Student: What chemical problem does this site on a Bacteroidota glyoxalase pose for an antibody Fv?

Tutor: Its largely helical surface mixes glutamates and lysines with leucines, valines and alanines. A binder must cover nonpolar patches without leaving nearby charges unsatisfied. All structures and outcomes here are computed, not measured.

Student: Here is the target: MNDRPNDLLRIRPEIKKTKQFDSMSTEERFQNETLRPILKLQNPLLIAVFQRYIEMRKDVFFGLSVTKKLEYIEAALIKDQKFNNTIKGMVVGHFTISEYNAYTTNASALNKRIMTMVVKRIKDQVHLFEKSEKQAVISA

And the starting design, our first baseline: VH: QVQLVESGGGVVQPGRSLRLSCAASGFTVSDYFMHWVRQTPDRGLEWVAIILSVGGNKFYADSVKGRFTISRDNYKNTLYLQMNSLRAEDTAVYFCARADFFDPGTSEMVYWGQGTLVTVSS VL: DIQMTQSPSTLSASVGDRVTITCRASQSVGDYLAWYQQKPGKAPKLLIYKASSLHTGVPSRFSGSGSGTEFTLTISGLQPDDFVTYYCLQSFDTDTFGQGTKVEIK

A model of the two together, with the target as the first chain:
Amino acid sequence: MNDRPNDLLRIRPEIKKTKQFDSMSTEERFQNETLRPILKLQNPLLIAVFQRYIEMRKDVFFGLSVTKKLEYIEAALIKDQKFNNTIKGMVVGHFTISEYNAYTTNASALNKRIMTMVVKRIKDQVHLFEKSEKQAVISA
Amino acid sequence: QVQLVESGGGVVQPGRSLRLSCAASGFTVSDYFMHWVRQTPDRGLEWVAIILSVGGNKFYADSVKGRFTISRDNYKNTLYLQMNSLRAEDTAVYFCARADFFDPGTSEMVYWGQGTLVTVSS
Amino acid sequence: DIQMTQSPSTLSASVGDRVTITCRASQSVGDYLAWYQQKPGKAPKLLIYKASSLHTGVPSRFSGSGSGTEFTLTISGLQPDDFVTYYCLQSFDTDTFGQGTKVEIK
């Protein structure tokens, strides 16, 4: 039997802790303890996947103003259901079984939170997506 | 059914402030891009502001930057336009509008309210 | 802000006519151009998005063309309800309306 739970936890990068309050909701705790480390781990892959997404759609994204690039990012990640499901899978695939069981008790709300966090992360990195045919440099 | 109802218009003196409201029903305001657009008989339609759904990014027409603020209250399902330092040229009927997505990178205003009149005069 | 210049400002025509309205952008907006119709006392109605795509429920007599800086709305076979005002809207960088074209019955 492999040691998947410990291996998954071991590979996650350190996150500077936000303040924890006794009143923190279960969702906020899951966000801070599970989602944020996984999203930081997955960041280079998220960049590469979004780069390919926009390249496969005739490079429309690259000619947009910054305002319209931010609109595009939301539409792609939130409204394109196949892409939305792909991105969710990239995050959920890194859950331990214990985290998955916790996730399933509130999956609808946590799916929305996952995608909200991914959208904000991609928007904050909008400058990385360039037309020059080079892949963005992927860093850990 | 999607419905938008603007309110809060009225007569105000130049330099004063006014807050417009747009009550939404049939959808959740924070799930869509929301706009304010104004109209006068001589200038026609003029786009004013947008607030994006997820990150709440806000953009403004040059004519209102620094004076107007778009915002929303998700509990009340209501969009707002705070208008400060009002000028005579801000006199208009103000519409709120909800954009729909047609494909990535394409959203356009589809649902509109009936408007509320703002008159700025001494 | 990107400026949109719409022409003509007023257009006189008869039922059944074919009319063309032009919209010119101060810089390229790609195909991020929409056309709206507005009846007196009503909110605008979307006709065309992305320069040439017909919005659901809009009659096929409406068509749009163009890219970059010059765009046209064509109405083939004007109907009584078409004698209203039309606006273009660029959505490439924020949003800017043209000044409108009123189509009047001759």
């Amino acid at each position: 039997m492999n040691d998947r739970p410990n291996d998954l936890l071991r590979i996650r990068p350190e996150i500077k802790k936000t303040k924890q309050f006794d009143s923190m909701s279960t969702e906020e705790r899951f966000q801070n303890e599970t989602l944020r480390p996984i999203l930081k781990l997955q960041n280079p892959l998220l960049i590469a996947v979004f780069q390919r997404y926009i390249e496969m759609r005739k490079d429309v994204f690259f000619g947009l103003s910054v305002t319209k690039k931010l609109e595009y990012i939301e539409a792609a990640l939130i409204k394109d259901q196949k892409f939305n499901n792909t991105i969710k899978g990239m995050v959920v695939g890194h859950f331990t079984i214990s985290e998955y069981n916790a996730y399933t008790t509130n999956a609808s709300a946590l799916n929305k939170r996952i995608m909200t966090m991914v959208v904000k992360r991609i928007k904050d990195q909008v400058h990385l997506f360039e037309k020059s045919e080079k892949q963005a440099v992927i860093s850990a | 059914q999607v419905q938008l109802v603007e309110s809060g218009g009225g007569v105000v003196q130049p330099g004063r402030s006014l807050r417009l409201s747009c009550a939404a029903s049939g959808f959740t305001v924070s799930d869509y891009f929301m706009h304010w657009v104004r109209q006068t008989p001589d200038r026609g339609l003029e786009w004013v502001a947008i607030i994006l759904s997820v990150g709440g990014n806000k953009f403004y027409a040059d004519s209102v930057k620094g004076r107007f603020t778009i915002s929303r209250d998700n509990y009340k399902n209501t969009l707002y336009l705070q208008m400060n330092s009002l000028r005579a040229e801000d006199t208009a009927v103000y519409f709120c509008a909800r954009a729909d997505f047609f494909d990535p990178g394409t959203s356009e205003m589809v649902y509109w309210g009936q408007g509320t009149l703002v008159t700025v005069s001494s | 802000d990107i400026q949109m210049t719409q022409s003509p400002s007023t257009l006189s025509a008869s039922v059944g006519d074919r009319v063309t309205i032009t919209c010119r952008a101060s810089q390229s907006v790609g195909d991020y151009l929409a056309w709206y119709q507005q009846k007196p006392g009503k909110a605008p109605k979307l006709l065309i998005y992305k320069a040439s795509s017909l919005h659901t429920g809009v009659p096929s007599r409406f068509s749009g063309s163009g890219s970059g800086t010059e765009f046209t709305l064509t109405i083939s076979g004007l109907q009584p309800d078409d004698f209203v005002t039309y606006y273009c809207l660029q959505s490439f960088d924020t949003d800017t309306f043209g000044q409108g074209t009123k189509v009047e019955i001759k």

Tutor: Numbering is sequential along each chain. Binder residues carry VH or VL; the others belong to the target.

Student: What do VH Phe33Tyr and VL Asp93Val do in the first round?

Tutor: They are predicted to be strongly deleterious. In the baseline, VH Phe33 lies against Glu71 and Glu74, and VL Asp93 against Ser65. The variant has no reliable pose, so the cause is unclear.

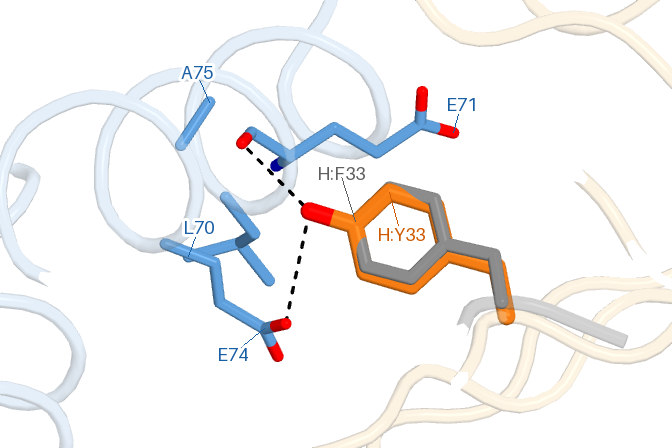
VH Phe33Tyr near Leu70, Glu71, Glu74 and Ala75, with the old side chain gray, the new one orange and target residues blue. Only one of the repeated predictions is pictured each time, with dashes for its possible hydrogen bonds; the text counts only contacts that most of the models share.

Student: And VH Asp31Ser with VH Gly55Leu?

Tutor: Predicted binding is essentially unchanged. VH Leu55 rests on Val119 and Lys120, where glycine only grazed Lys120. VH Ser31 trades a salt bridge with Lys112 for a backbone hydrogen bond to Lys79. Gains and losses may cancel; the baseline stays.

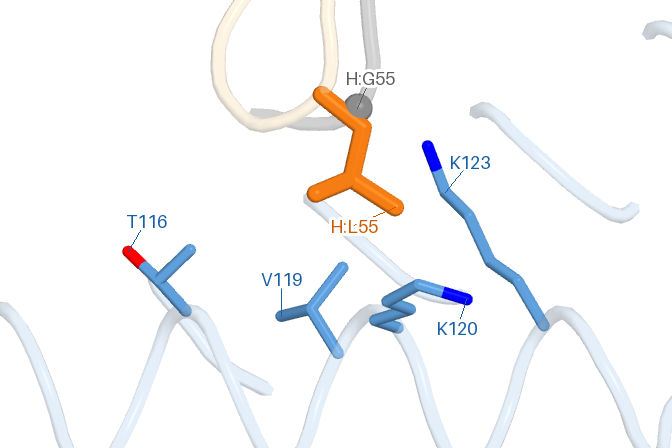
VH Gly55Leu with Thr116, Val119, Lys120 and Lys123.

Student: What about VH Phe101Ile with VH Gly105Ala?

Tutor: The modelled interaction gets stronger, making this the baseline. In CDR-H3, isoleucine keeps phenylalanine's contacts with Ala75 and Lys79. Where glycine skimmed Tyr72 and Ala75, alanine packs against Tyr72 and forms a backbone hydrogen bond to Lys68. Either mutation could be improving the fit.

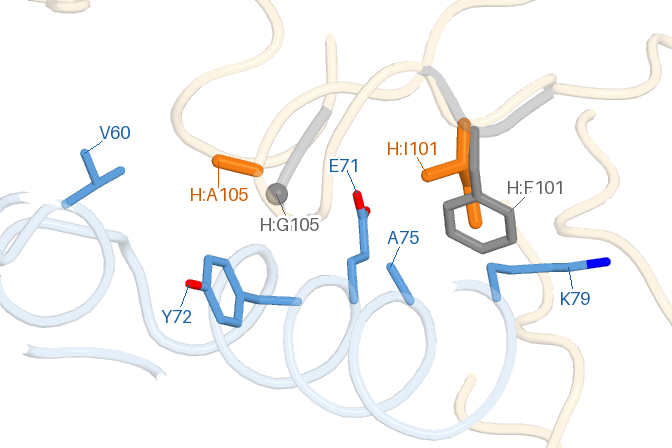
VH Phe101Ile and VH Gly105Ala with Val60, Glu71, Tyr72, Ala75 and Lys79.

Student: How do VH Leu52Asp and VH Glu108Tyr fare?

Tutor: They are expected to reduce affinity, so neither stays. In CDR-H2, aspartate gains a salt bridge to Lys123 but gives up leucine's packing on Leu70 and Glu71. The bond from VH Ala105 to Lys68 also goes, while VH position 108 has no steady contact either way. An ion pair may not repay lost packing.

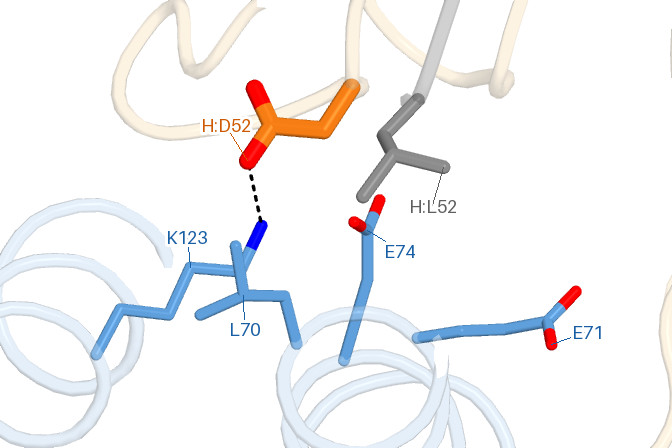
VH Leu52Asp with Leu70, Glu71, Glu74 and Lys123.

Student: Suppose we make VH Ser53Lys and VL Asp93Asn?

Tutor: Predicted binding is reduced, and both are dropped. Lysine keeps the backbone hydrogen bond to Glu74, but merely leans on that residue where serine's hydroxyl bonded to it. VH Val54 also loses Ile78, while VL Asn93 still meets Ser65. Opposite charge alone seems a poor substitute for a well-placed hydroxyl.

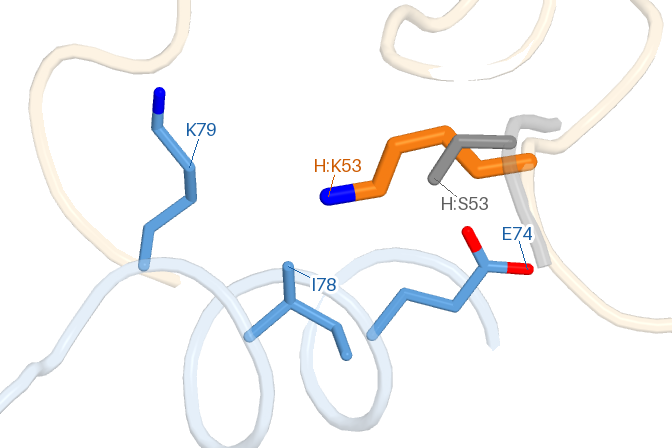
VH Ser53Lys with Glu74, Ile78 and Lys79.

Student: What happens with VH Leu52Lys and VH Asn57Lys?

Tutor: The modelled interaction gets much weaker, with no dependable pose. The baseline keeps VH Leu52 against Leu70 and Glu71, and VH Asn57 touching Leu70 and hydrogen-bonding to Lys123. Added positive charge near Lys123 may be repelled.

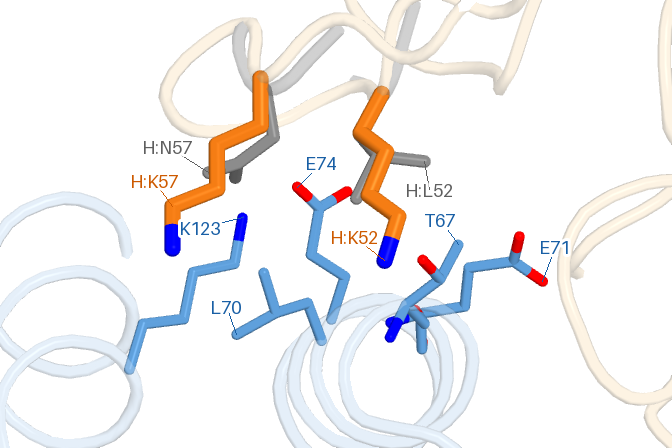
VH Leu52Lys and VH Asn57Lys, overlaid on the baseline pose, with Thr67, Leu70, Glu71, Glu74 and Lys123.

Student: And VH Ile50Tyr with VH Leu52Arg?

Tutor: A large drop in affinity is expected, so the baseline holds. VH Ile50 only brushes Glu71, beside the packed VH Leu52. Larger, more polar replacements might crowd this spot, though the pose is too uncertain to tell.

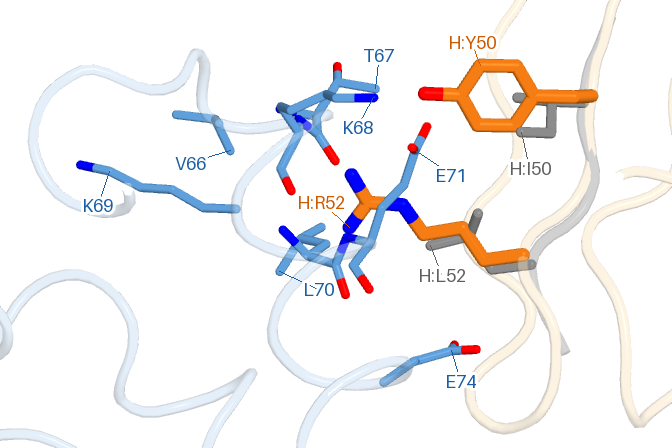
VH Ile50Tyr and VH Leu52Arg, overlaid on the baseline pose, with Val66, Thr67, Lys68, Lys69, Leu70, Glu71 and Glu74.

Student: How about VH Ser53Thr and VH Phe59Ile?

Tutor: The pair is predicted to be neutral and is not adopted. Threonine also has a hydroxyl and preserves serine's bonding to Glu74. Isoleucine keeps phenylalanine's contact with Thr67 but loses Leu70, apparently at little cost.

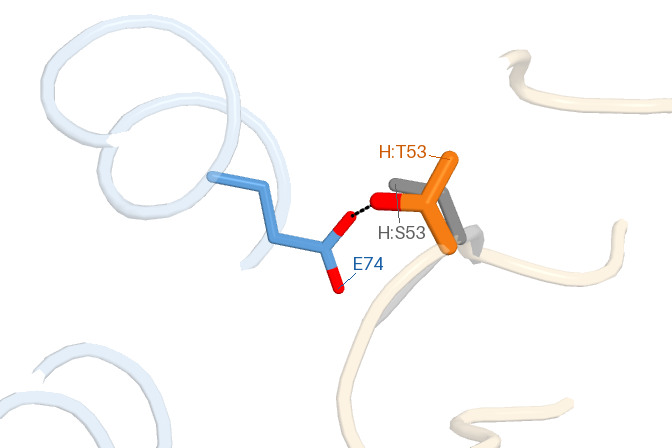
VH Ser53Thr with Glu74.

Student: What of VH Leu52Lys with VL Tyr32Trp?

Tutor: Predicted binding is sharply reduced, and we keep the baseline, where VL Tyr32 covers Leu64. No trustworthy pose emerges. Lysine in place of the packed VH Leu52 is a recurring suspect, but tryptophan could contribute.

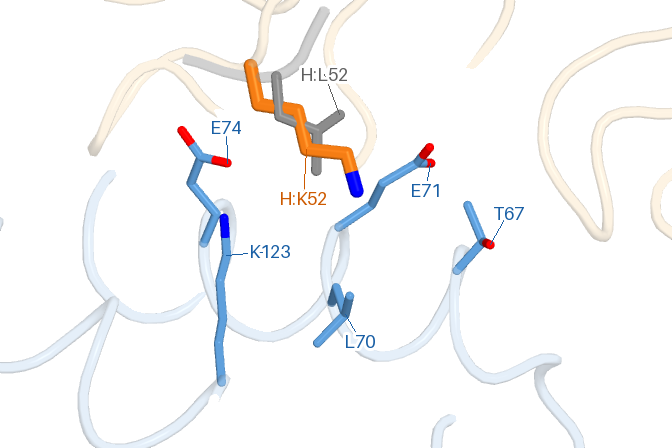
VH Leu52Lys with Thr67, Leu70, Glu71, Glu74 and Lys123.

Student: And VH Phe33Trp with VL Tyr32Ile?

Tutor: These are expected to enhance affinity, and both enter the baseline. In CDR-H1, tryptophan keeps Glu71 and Glu74, reaches Ala75 and hydrogen-bonds to Glu74, which phenylalanine cannot do. VL Ile32 retains only slight contact with Leu64.

Elsewhere, VL Phe92 gains Gly63 and VL Asp95 forms a salt bridge with Lys68. VH Leu52 leaves Leu70, and the backbone bonds from VH Ala105 to Lys68 and VL Phe92 to Ser65 disappear. With so much shifting, credit is hard to assign.

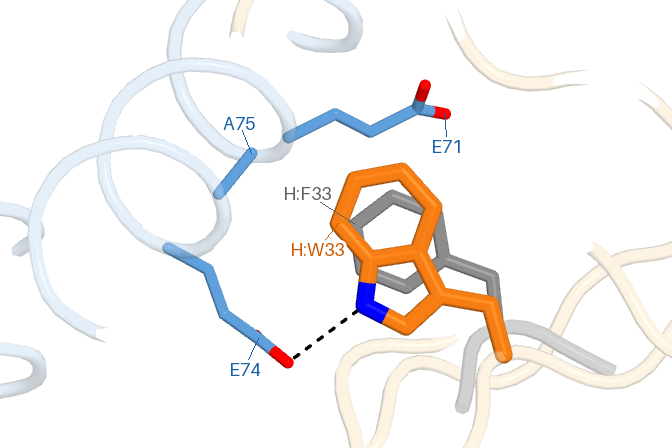
VH Phe33Trp with Glu71, Glu74 and Ala75.

Student: What do VH Pro104Gly and VH Ala105Ile do?

Tutor: They are predicted to be highly deleterious and are discarded. Proline nestles against Tyr53, Tyr72 and Ala76, whereas glycine hardly reaches Ala75 and Ala76. Isoleucine, like alanine, contacts Tyr72. Losing proline's packing and rigidity is a plausible cause, though the added bulk may matter too.

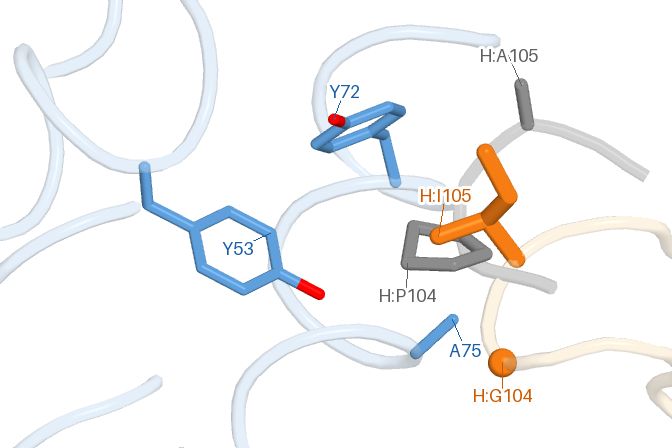
VH Pro104Gly and VH Ala105Ile, with the baseline binder overlaid on the new pose, beside Tyr53, Tyr72 and Ala75.

Student: What about VH Gly55Leu with VH Asp100Glu?

Tutor: Predicted binding is improved, giving a new baseline. Leucine adds packing on Val119 and Lys120, while neither acid at VH position 100 steadily touches the target. VL Asp93 regains Ser65, though VH Asp31 loses its Lys112 salt bridge and VH Val54 its backbone bond to Lys123. The packing probably helps, but this leucine appeared in an earlier neutral pair, so context matters.

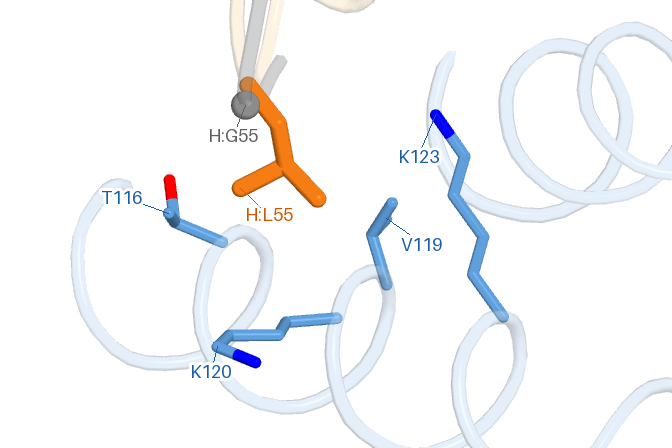
VH Gly55Leu with Thr116, Val119, Lys120 and Lys123.

Student: Suppose we make VH Trp33Phe and VL Ile32Leu?

Tutor: The modelled interaction gets weaker, so neither is kept. Phenylalanine gives up Ala75 and the hydrogen bond to Glu74; VL position 32 stays marginal near Leu64. VH Asp31 gains a backbone bond to Lys79 and VH Leu52 recovers Leu70, evidently without compensating. This supports a role for tryptophan without isolating it.

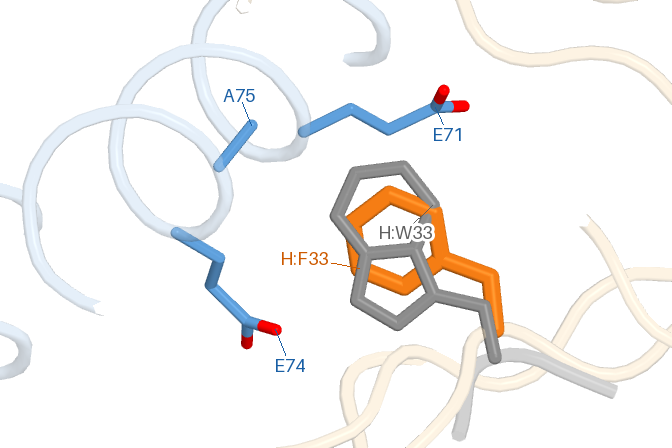
VH Trp33Phe with Glu71, Glu74 and Ala75.

Student: And VH Trp33Arg with VH Ser53Gln?

Tutor: Affinity is expected to fall steeply, and the baseline stands. Arginine makes a salt bridge to Glu71 and bonds to its backbone, but abandons Glu74 and Ala75. Glutamine touches Glu74 and keeps the backbone bond, but not serine's side-chain bond. Stripping Glu74 of these partners probably outweighs the new ion pair.

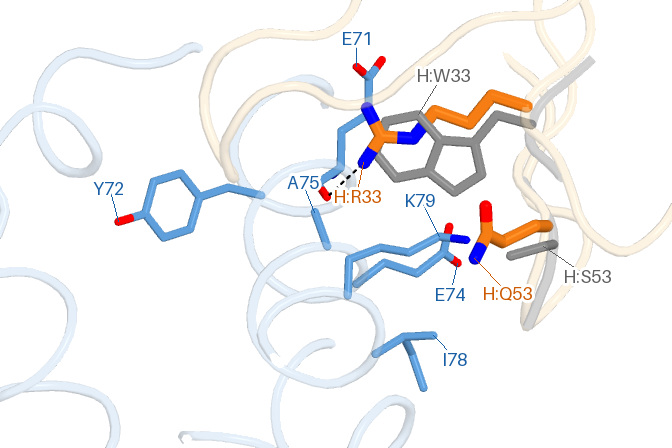
VH Trp33Arg and VH Ser53Gln with Glu71, Tyr72, Glu74, Ala75, Ile78 and Lys79.

Student: How do VH Phe59Tyr and VH Ile101Phe fare?

Tutor: Predicted binding is greatly reduced, so both are set aside. Tyrosine keeps Thr67 but loses Leu70. Phenylalanine adds Asp80 to isoleucine's contacts with Ala75 and Lys79, and VH Asp31 gains a backbone bond to Lys79. These contacts don't explain so large a drop, especially as losing Leu70 was tolerated with VH Ile59.

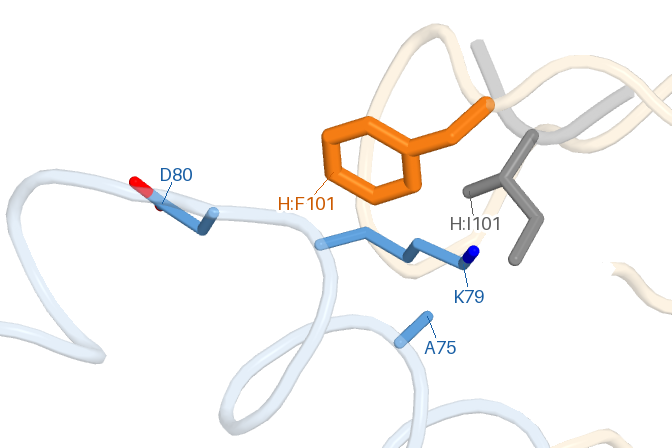
VH Ile101Phe with Ala75, Lys79 and Asp80.

Student: What about VH Thr28Ser and VL Thr94Asp?

Tutor: They are predicted to be neutral, leaving the baseline as it is. VH position 28 makes no steady contact, and VL position 94 only skirts Ser65 and Lys68 with either side chain. An acid merely near a lysine need not pair with it.

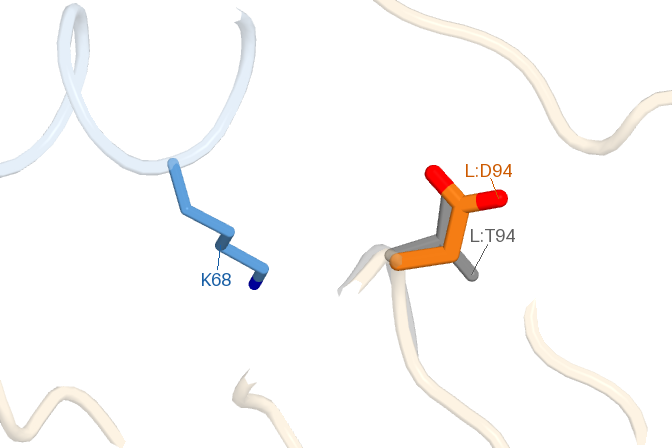
VL Thr94Asp with Lys68.

Student: And VH Leu52Glu with VH Pro104Val?

Tutor: The modelled interaction gets far weaker, with no convincing pose, so neither is retained. Glutamate replaces a leucine now lying against Glu71 and Glu74, inviting repulsion. Valine may also fit Tyr53, Tyr72 and Ala76 less well than proline.

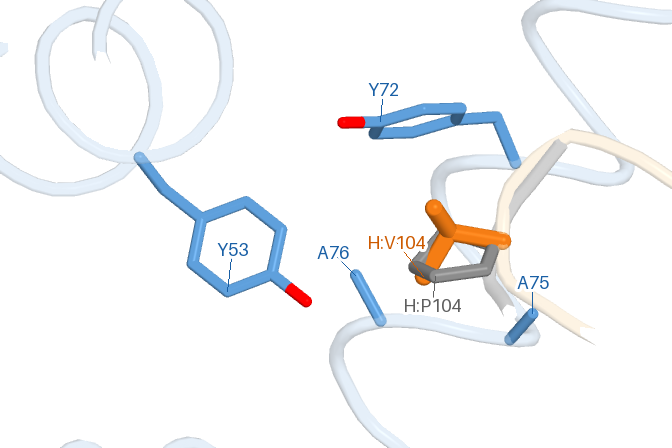
VH Pro104Val with Tyr53, Tyr72, Ala75 and Ala76.

Student: Which design is best overall?

Tutor: The one carrying VH Phe33Trp, VH Gly55Leu, VH Asp100Glu, VH Phe101Ile, VH Gly105Ala and VL Tyr32Ile. Its interface is confidently modelled, and predicted binding is greatly improved over the start.

Its sequence is: VH: QVQLVESGGGVVQPGRSLRLSCAASGFTVSDYWMHWVRQTPDRGLEWVAIILSVLGNKFYADSVKGRFTISRDNYKNTLYLQMNSLRAEDTAVYFCARAEIFDPATSEMVYWGQGTLVTVSS VL: DIQMTQSPSTLSASVGDRVTITCRASQSVGDILAWYQQKPGKAPKLLIYKASSLHTGVPSRFSGSGSGTEFTLTISGLQPDDFVTYYCLQSFDTDTFGQGTKVEIK

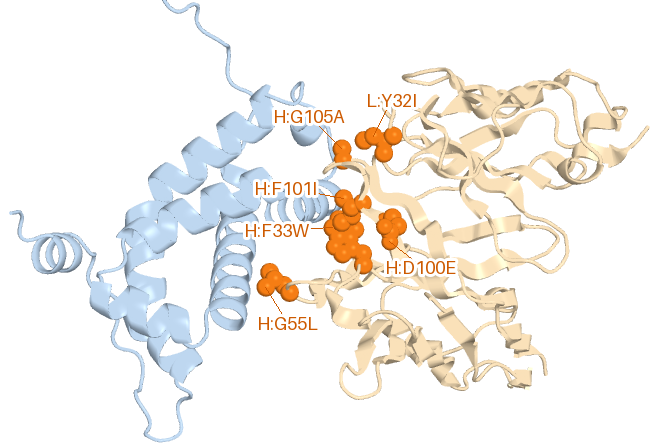
The final complex, with the target pale blue, the binder pale orange and side chains that differ from the start as orange spheres.

Student: So what does this target want from a binder?

Tutor: The predictions favor close packing with well-placed hydrogen bonds, although paired mutations make each preference an inference. Glu74 is central, served by VH Trp33, a small hydroxyl side chain at VH position 53 and the backbone of VH positions 53 and 54.

Around it, they favor nonpolar side chains: VH Leu52 over Glu71 and Glu74, VH Val54 and VH Leu55 toward Val119, VH Ile101 on Ala75 and Lys79, and VH Pro104 and VH Ala105 against Tyr72. VH Phe59 covers Thr67 and Leu70, and VL Phe92 covers Gly63 and Leu64. Polar support comes from VH Asn57 at Lys123 and VL Asp95 at Lys68.

They disfavor either charge at VH position 52, long side chains at VH position 53, replacing VH Pro104, and tyrosine or arginine at VH position 33. Above all, they argue against trading snug packing for a salt bridge.